The binder covered a largely helical face of the fungal CipC protein, where alanines and larger nonpolar side chains lay between an aromatic patch near the N-terminus and a cluster of charged residues. The starting design, a 70-residue minibinder, laid its third helix along this face, with its other two helices touching the margins.

Target sequence: MGWFSDDSEQADAYNQVTSSPHKAELSHELLAAAASYEAAKKYEDHVAENGQPDSHAKAKELIAAFSGAFIDRIVETKGLDFVDKERAKHQAKTQLDDVSAQDY

Starting binder sequence: QTILERIAELADRNPSAALREIDRLIAEIERRIDETDDDEEADELAILKMKLTALREILIPYRRRHGENQ

Structure prediction before any mutation:
Amino acid sequence: MGWFSDDSEQADAYNQVTSSPHKAELSHELLAAAASYEAAKKYEDHVAENGQPDSHAKAKELIAAFSGAFIDRIVETKGLDFVDKERAKHQAKTQLDDVSAQDY
Amino acid sequence: QTILERIAELADRNPSAALREIDRLIAEIERRIDETDDDEEADELAILKMKLTALREILIPYRRRHGENQ
């Protein structure tokens, strides 16, 4: 029983991140979605082996740790430079906001 | 206690407040990335933004699947 369907945005993101070598296709949002999918799967594997954590707060801490570990691993292994992508994306968004105001 | 652990605790008591705090932190991080000349700081902030975004995405389905209704 999965938290995300097989055709969800998160499942697709995970497959792209883990199987694609293309640095330019990896974005902040794509990696975050992939990490969410991985964390959900790691959590369910943990529950199957060890039982549920003592509380929902502990469960959420484990999930955050699983997603963070995935992100750290991908950033390190793929040598991603998110700063240039984030700055370029922010600049483009500012320009789009100006155009969108004209549409109203 | 890390920012992520603090958010996880808040999400247990008030899920809507946790989602709002994540959004606030992400916006602050984005502004700081634009302002800083320190590439190492910008890299660390970008990674933190990704971790907050991932946490935000998973808290909603967690709540629905585990009957957490507060």

Structures and outcomes were computed rather than measured, with each effect taken from how the predicted interfaces scored against one another. Every trial mutated the incumbent, the best binder up to that point, and was compared with it. Residues belong to the binder unless assigned to the target.

Trial 1 changed Asp39 to Glu, and predicted affinity was essentially unchanged. At the start of helix 3, both acids only grazed target Arg87, so the extra methylene brought no firm contact. Elsewhere, Asp34 lost its hydrogen bond to target His90. The starting design remained the incumbent.

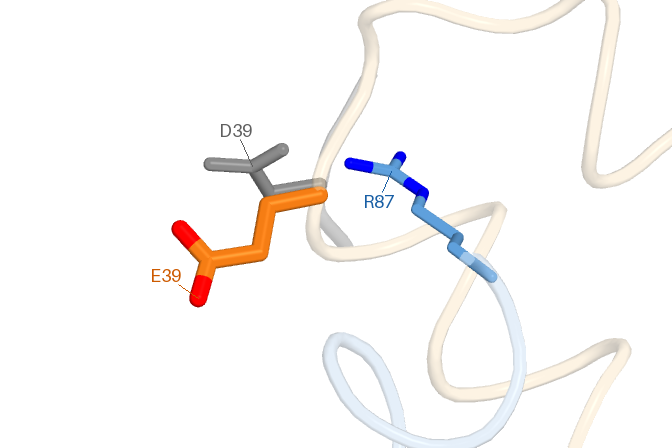
Asp39 to Glu is shown beside target Arg87, with the old side chain gray, the new one orange and the target's residues blue. In every panel, a dashed line is a polar contact in that particular model; the description keeps to bonds found in a majority of the models.

Trial 2, Arg65 to Tyr, scored about level with the incumbent and was not kept. Late in helix 3, the arginine had rested against target Trp3 and hydrogen-bonded to the backbone of target Gly2. Tyrosine retained only the packing. New contacts of Asp12 with target His56 and Glu30 with target His90 may have offset the loss.

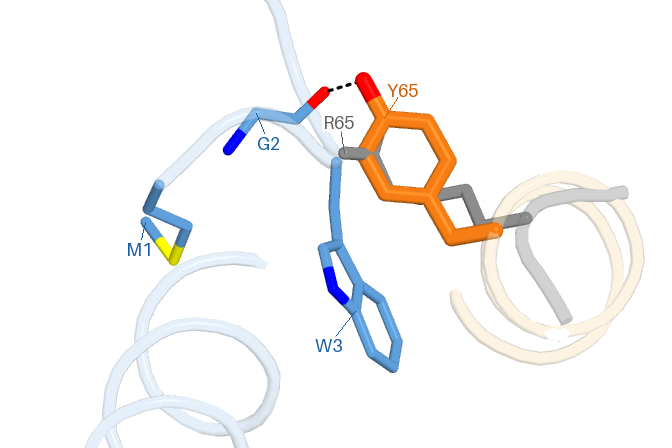
Arg65 to Tyr is shown with target Met1, Gly2 and Trp3.

Trial 3 combined Ala8 to Arg, Ile47 to Thr and Ala54 to Asp, and predicted affinity fell sharply. The variant could not be placed reliably. Ala8 had lain against target Lys60 and Glu61, Ile47 had made only glancing contacts, and Ala54 had sat on target Ala32 with a backbone hydrogen bond to target Ser36. Burying a carboxylate at position 54 was a plausible cost, although no mutation was isolated.

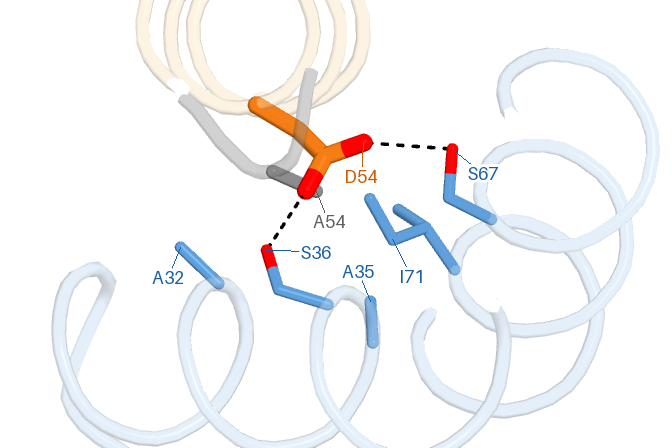
Ala54 to Asp is shown among target Ala32, Ala35, Ser36, Ser67 and Ile71.

Trial 4 introduced Ala46 to Ile, Ala54 to Asn and Leu59 to Tyr, and scored far below the incumbent. No dependable complex emerged. All three enlarged side chains on helix 3, where Ala46 had brushed target His28, Ala54 had met target Ala32 and Leu59 had leaned on target Lys60. The added bulk may have kept the helix from seating.

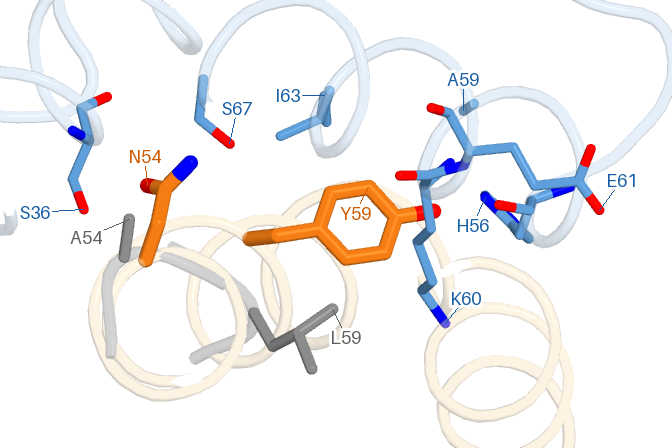
Ala54 to Asn and Leu59 to Tyr are overlaid on the earlier pose, near target Ser36, Lys60 and Ile63.

In trial 5, Ala8 to Arg, Asp34 to Phe and Met50 to Gln gave a much lower predicted affinity. The binding geometry became uncertain. Met50, in mid-helix 3, had nestled among target His28, Leu31, Ile71 and Phe82, a mostly nonpolar pocket likely to disfavor an amide. However, an arginine near target Lys60, or removal of the Asp34 hydrogen bond to target His90, could also have contributed.

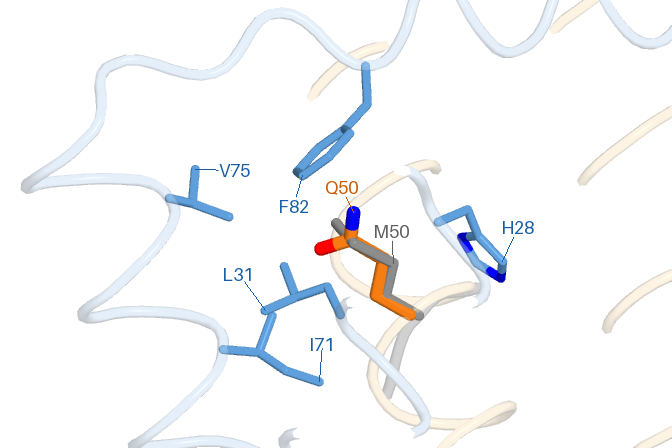
Met50 to Gln is overlaid on the earlier pose, among target His28, Leu31, Ile71 and Phe82.

Trial 6 changed only Asp12 to Trp, and predicted affinity decreased steeply. The aspartate, on helix 1, had fitted against target Ala57. With tryptophan there was no trustworthy placement, which suggested that this margin could not accommodate a large nonpolar ring in place of a short acid.

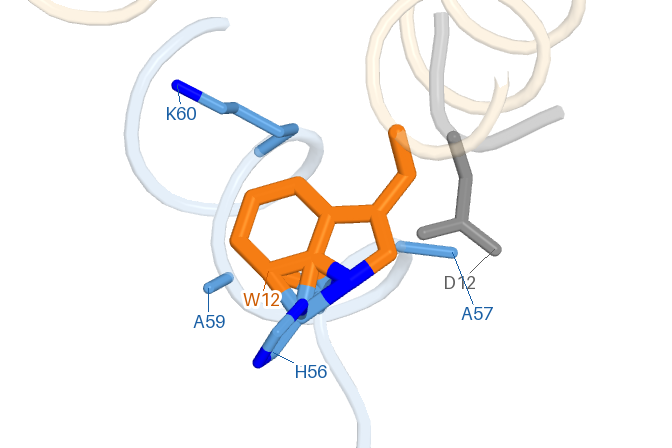
Asp12 to Trp is shown with target His56, Ala57, Ala59 and Lys60.

Trial 7 changed Ile58 to Leu, and predicted affinity rose. From helix 3, isoleucine had contacted target Trp3, Ser36, Ala39, Ala40 and Ile63. Leucine exchanged target Ala40 for target Phe4, while Glu57 gained a hydrogen bond to target Ser36 and Pro61 reached target Trp3. Moving the branch point away from the backbone probably suited both the helix and the aromatic patch. This variant became the incumbent.

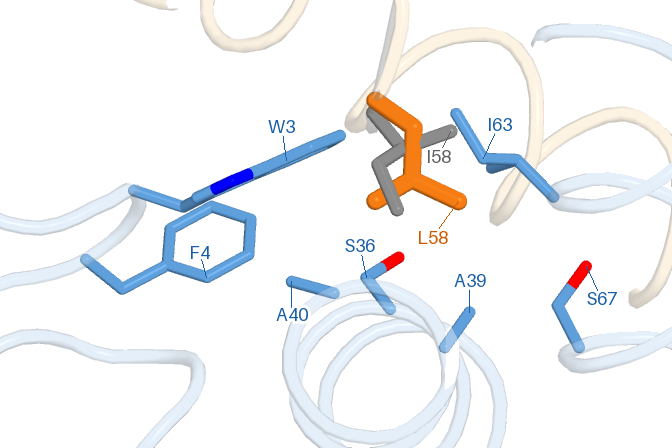
Ile58 to Leu is shown among target Trp3, Phe4, Ser36, Ala39, Ala40 and Ile63.

Trial 8, Asp34 to Ala, left predicted affinity about the same and was not retained. On helix 2, a hydrogen bond to target His90 gave way to simple packing against that residue, implying that the bond had added little.

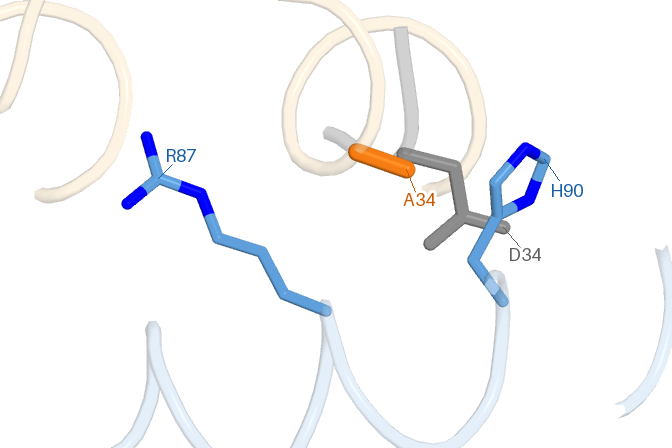
Asp34 to Ala is shown beside target Arg87 and His90.

Trial 9 combined Asp34 to Tyr, Lys49 to Gly and Tyr62 to Gly, a set expected to hurt binding severely. It yielded no credible complex. Besides altering the contact with target His90, it removed the Lys49 salt bridge to target Glu86 and the Tyr62 ring, which had lodged among target Trp3, Tyr43, His56, Ala59, Lys60 and Ile63. The glycines may also have loosened helix 3, and these effects could not be separated.

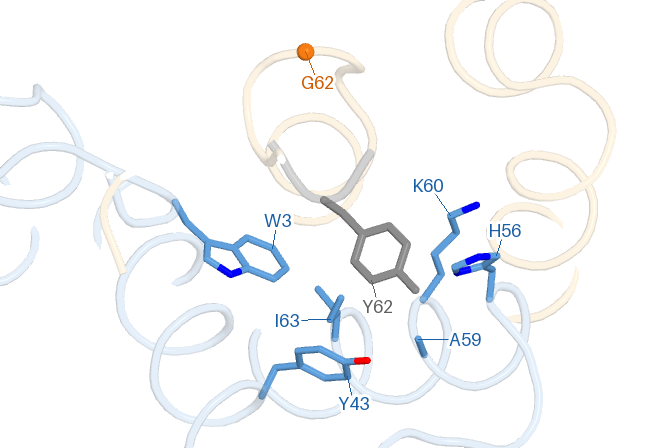
Tyr62 to Gly is overlaid on the earlier pose, among target Trp3, Tyr43, His56 and Ile63.

With Met50 to His alone, trial 10 scored far below the incumbent. The flexible methionine had fitted against target His28, Leu31, Ile71 and Phe82, whereas the histidine variant had no well-defined position. A rigid, polar ring appeared ill suited to this pocket, consistent with the earlier variant carrying glutamine.

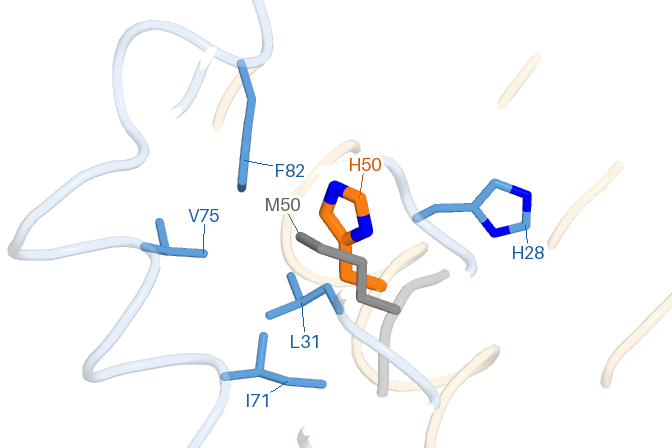
Met50 to His is shown among target His28, Leu31, Ile71, Val75 and Phe82.

Trial 11 changed Lys51 to Gly, Leu55 to Ile and Glu57 to Asp, and predicted affinity fell by a wide margin. The new contacts could not be established. Along helix 3, Lys51 had formed a salt bridge with target Asp72, Leu55 had covered target Ala64, and Glu57 had hydrogen-bonded to target Gln10 and Ser36. Each replacement generally favors helices less, so both lost reach and a weaker helix were possible causes.

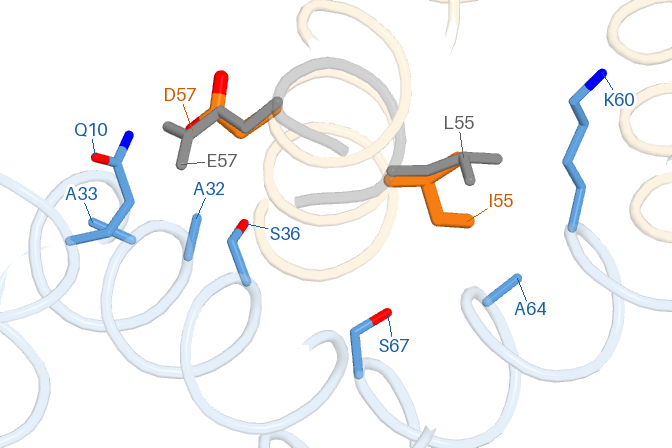
Glu57 to Asp and Leu55 to Ile are overlaid on the earlier pose, near target Gln10, Ser36 and Ala64.

In trial 12, Asp12 to Leu, Thr36 to Gln and Ile47 to Tyr made predicted affinity much lower. The binder's placement was left in doubt. Previously, Asp12 had touched target Ala57, the loop residue Thr36 had made a backbone hydrogen bond with target Arg87, and Ile47 had met target Val75. The result fitted an intolerance of nonpolar bulk at position 12, though either other mutation could have been responsible.

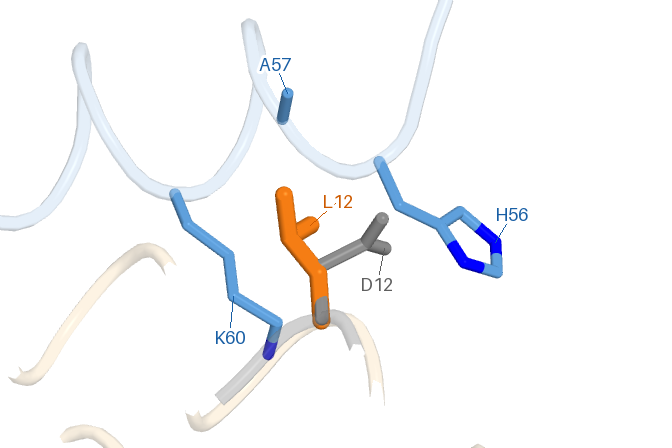
Asp12 to Leu is shown with target His56, Ala57 and Lys60.

Trial 13, Glu57 to Phe, scored on a par with the incumbent and was not adopted. Hydrogen bonds to target Gln10 and Ser36 were replaced by ring packing across target Ala32, Ala33 and Ser36. Among other shifts, Ala11 and Ala54 lost backbone hydrogen bonds to the target. Covering the alanines apparently made up for the lost polar contacts.

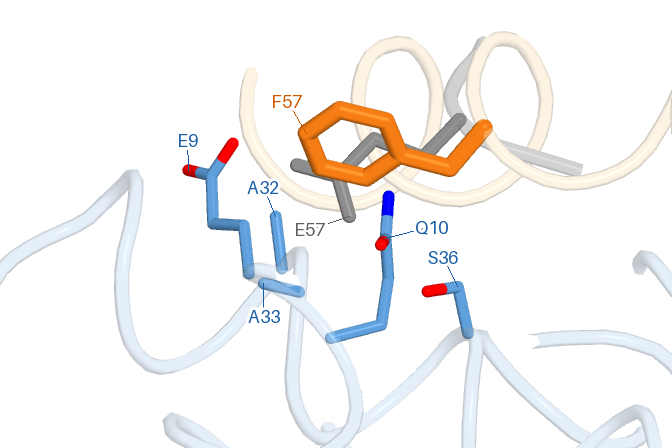
Glu57 to Phe is shown with target Gln10, Ala32, Ala33 and Ser36.

Trial 14 combined Asp34 to Ala, Asp37 to Gly and Tyr62 to Trp, and predicted affinity decreased greatly. Tryptophan still touched target His56 and Lys60, but lost tyrosine's hydrogen bond to that histidine and its packing with target Trp3, Tyr43, Ala59 and Ile63. Ala34 had been neutral alone and loop position 37 made no lasting contact, so the larger ring was the likeliest cause, although an effect of glycine on the fold remained possible.

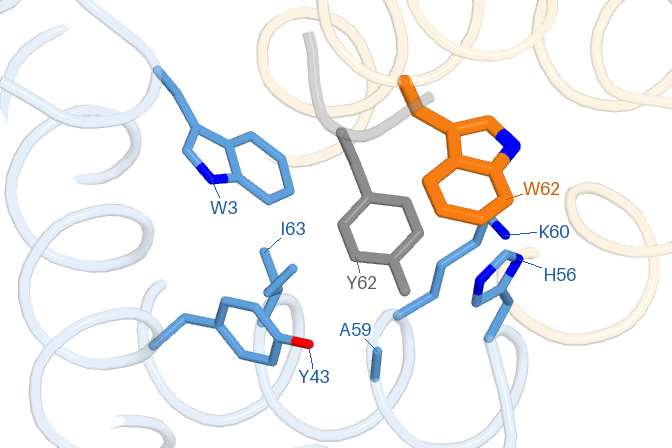
Tyr62 to Trp is shown among target Trp3, Tyr43, His56, Lys60 and Ile63.

Trial 15 introduced Asp34 to Glu, Tyr62 to Ile and Glu68 to Tyr, and scored far below the incumbent. No reliable arrangement was obtained. Isoleucine lacked the flat ring of Tyr62 and its hydroxyl, while replacing Glu68 in the C-terminal tail removed the charge that had paired with target Lys60. Either loss might have mattered, as might the longer acid near target His90.

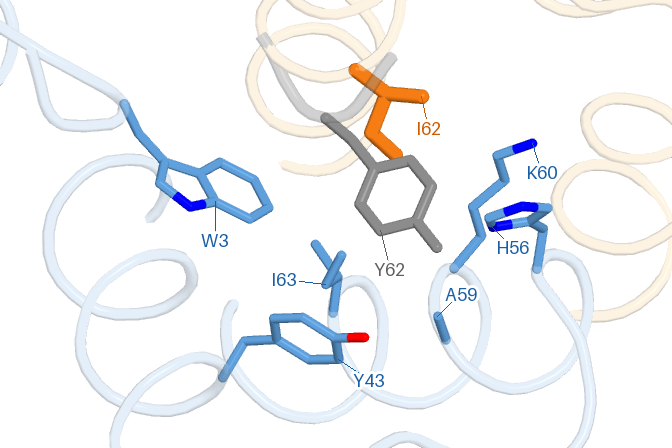
Tyr62 to Ile is overlaid on the earlier pose, among target Trp3, Tyr43, His56 and Lys60.

In trial 16, Tyr62 to His alone caused a large fall in predicted affinity. The variant found no convincing fit, which showed that this position mattered in its own right. Histidine is aromatic and can hydrogen-bond, but was probably too short and polar to fill the space between target Trp3, Tyr43, His56 and Ile63.

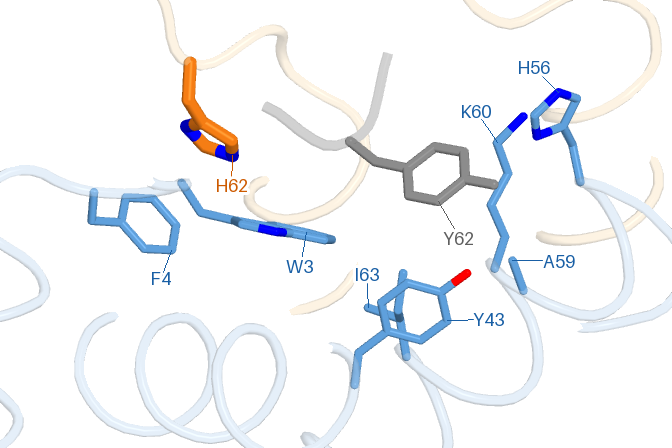
Tyr62 to His is overlaid on the earlier pose, among target Trp3, Phe4, Tyr43, His56 and Ile63.

Trial 17 combined Glu9 to Gln, Asp43 to Arg and Met50 to Ile, and predicted affinity increased. On helix 1, Gln9 turned a like-charge approach to target Glu61 into a hydrogen bond. Early in helix 3, Arg43 hydrogen-bonded to the backbone of target Leu80, whereas aspartate had rested on target Val83. Ile50 kept methionine's pocket contacts and added target Ala32. Each change was plausibly useful, but none was tested alone. All three passed into the new incumbent.

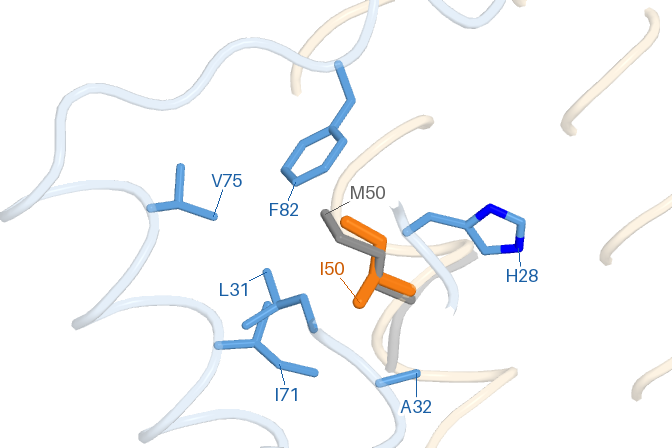
Met50 to Ile is shown among target His28, Leu31, Ala32, Ile71 and Phe82.

Trial 18 changed Ala11 to Gly, Glu57 to Gln and Arg65 to Phe, and predicted affinity was lower. Gly11 kept a backbone hydrogen bond to target Lys60 but no longer packed against it. Phe65 lay against target Gly2 and Trp3, forfeiting arginine's salt bridge to target Glu44 and hydrogen bond to the backbone of target Met1. Gln57 held on to target Ser36 and also bonded to target Gln10, so the other two mutations seemed likelier causes.

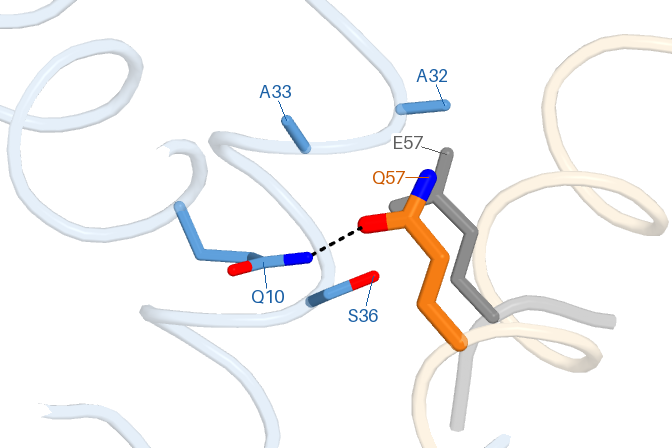
Glu57 to Gln is shown with target Gln10, Ala32, Ala33 and Ser36.

Trial 19 applied Asp39 to Glu to the current incumbent and scored above it. Aspartate had made no persistent contact, whereas glutamate formed a salt bridge with target Arg87, although Ala11 lost its backbone hydrogen bond to target Lys60. The same mutation had been neutral in trial 1. Intervening changes, perhaps Arg43 one helical turn away, may have positioned the longer acid to reach its partner. The mutation was kept.

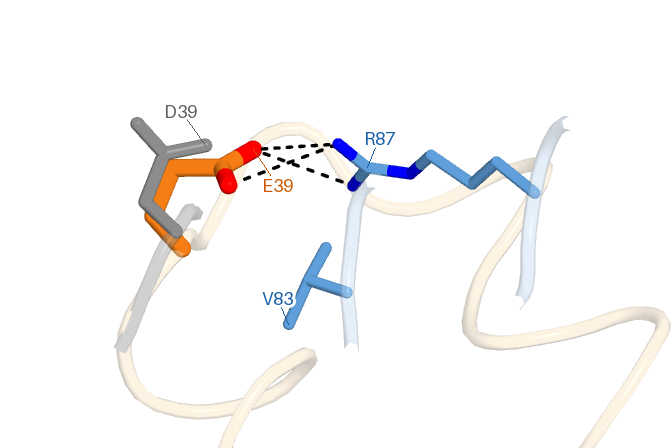
Asp39 to Glu is shown beside target Val83 and Arg87.

The design from trial 19 was the best overall, with a predicted affinity far higher than that of the start and a confidently modelled interface. It carried Glu9 to Gln, Asp39 to Glu, Asp43 to Arg, Met50 to Ile and Ile58 to Leu.

Final binder sequence: QTILERIAQLADRNPSAALREIDRLIAEIERRIDETDDEEEARELAILKIKLTALRELLIPYRRRHGENQ

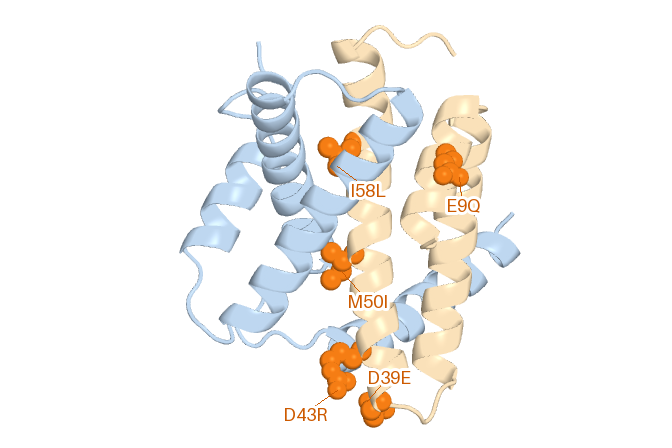
The whole final complex is shown with the target pale blue, the binder pale orange and the side chains that differ from the start as orange spheres.

Overall, the predictions favored an interface carried by positions 50, 58 and 62 of helix 3. Position 50 suited a nonpolar side chain, isoleucine or methionine, against target Leu31, Ile71 and Phe82. Position 58 preferred leucine to isoleucine beside target Trp3 and Phe4. Position 62 favored tyrosine, which filled the site near target Tyr43 and hydrogen-bonded to target His56. Between these anchors, alanine appeared best at position 54, although its replacements came only alongside other mutations.

At the margins, the predictions favored complementary polar groups: glutamate at 39 where it could reach target Arg87 and, as part of a combined change, glutamine at 9 opposite target Glu61 and arginine at 43. Positions 34, 57 and 65 tolerated alanine, phenylalanine and tyrosine, respectively, without gain. The clearest things to avoid were a polar residue at 50, replacement of Tyr62 and nonpolar bulk at 12. On weaker evidence, the predictions also disfavored larger polar residues at 54 and glycine at helical contact positions.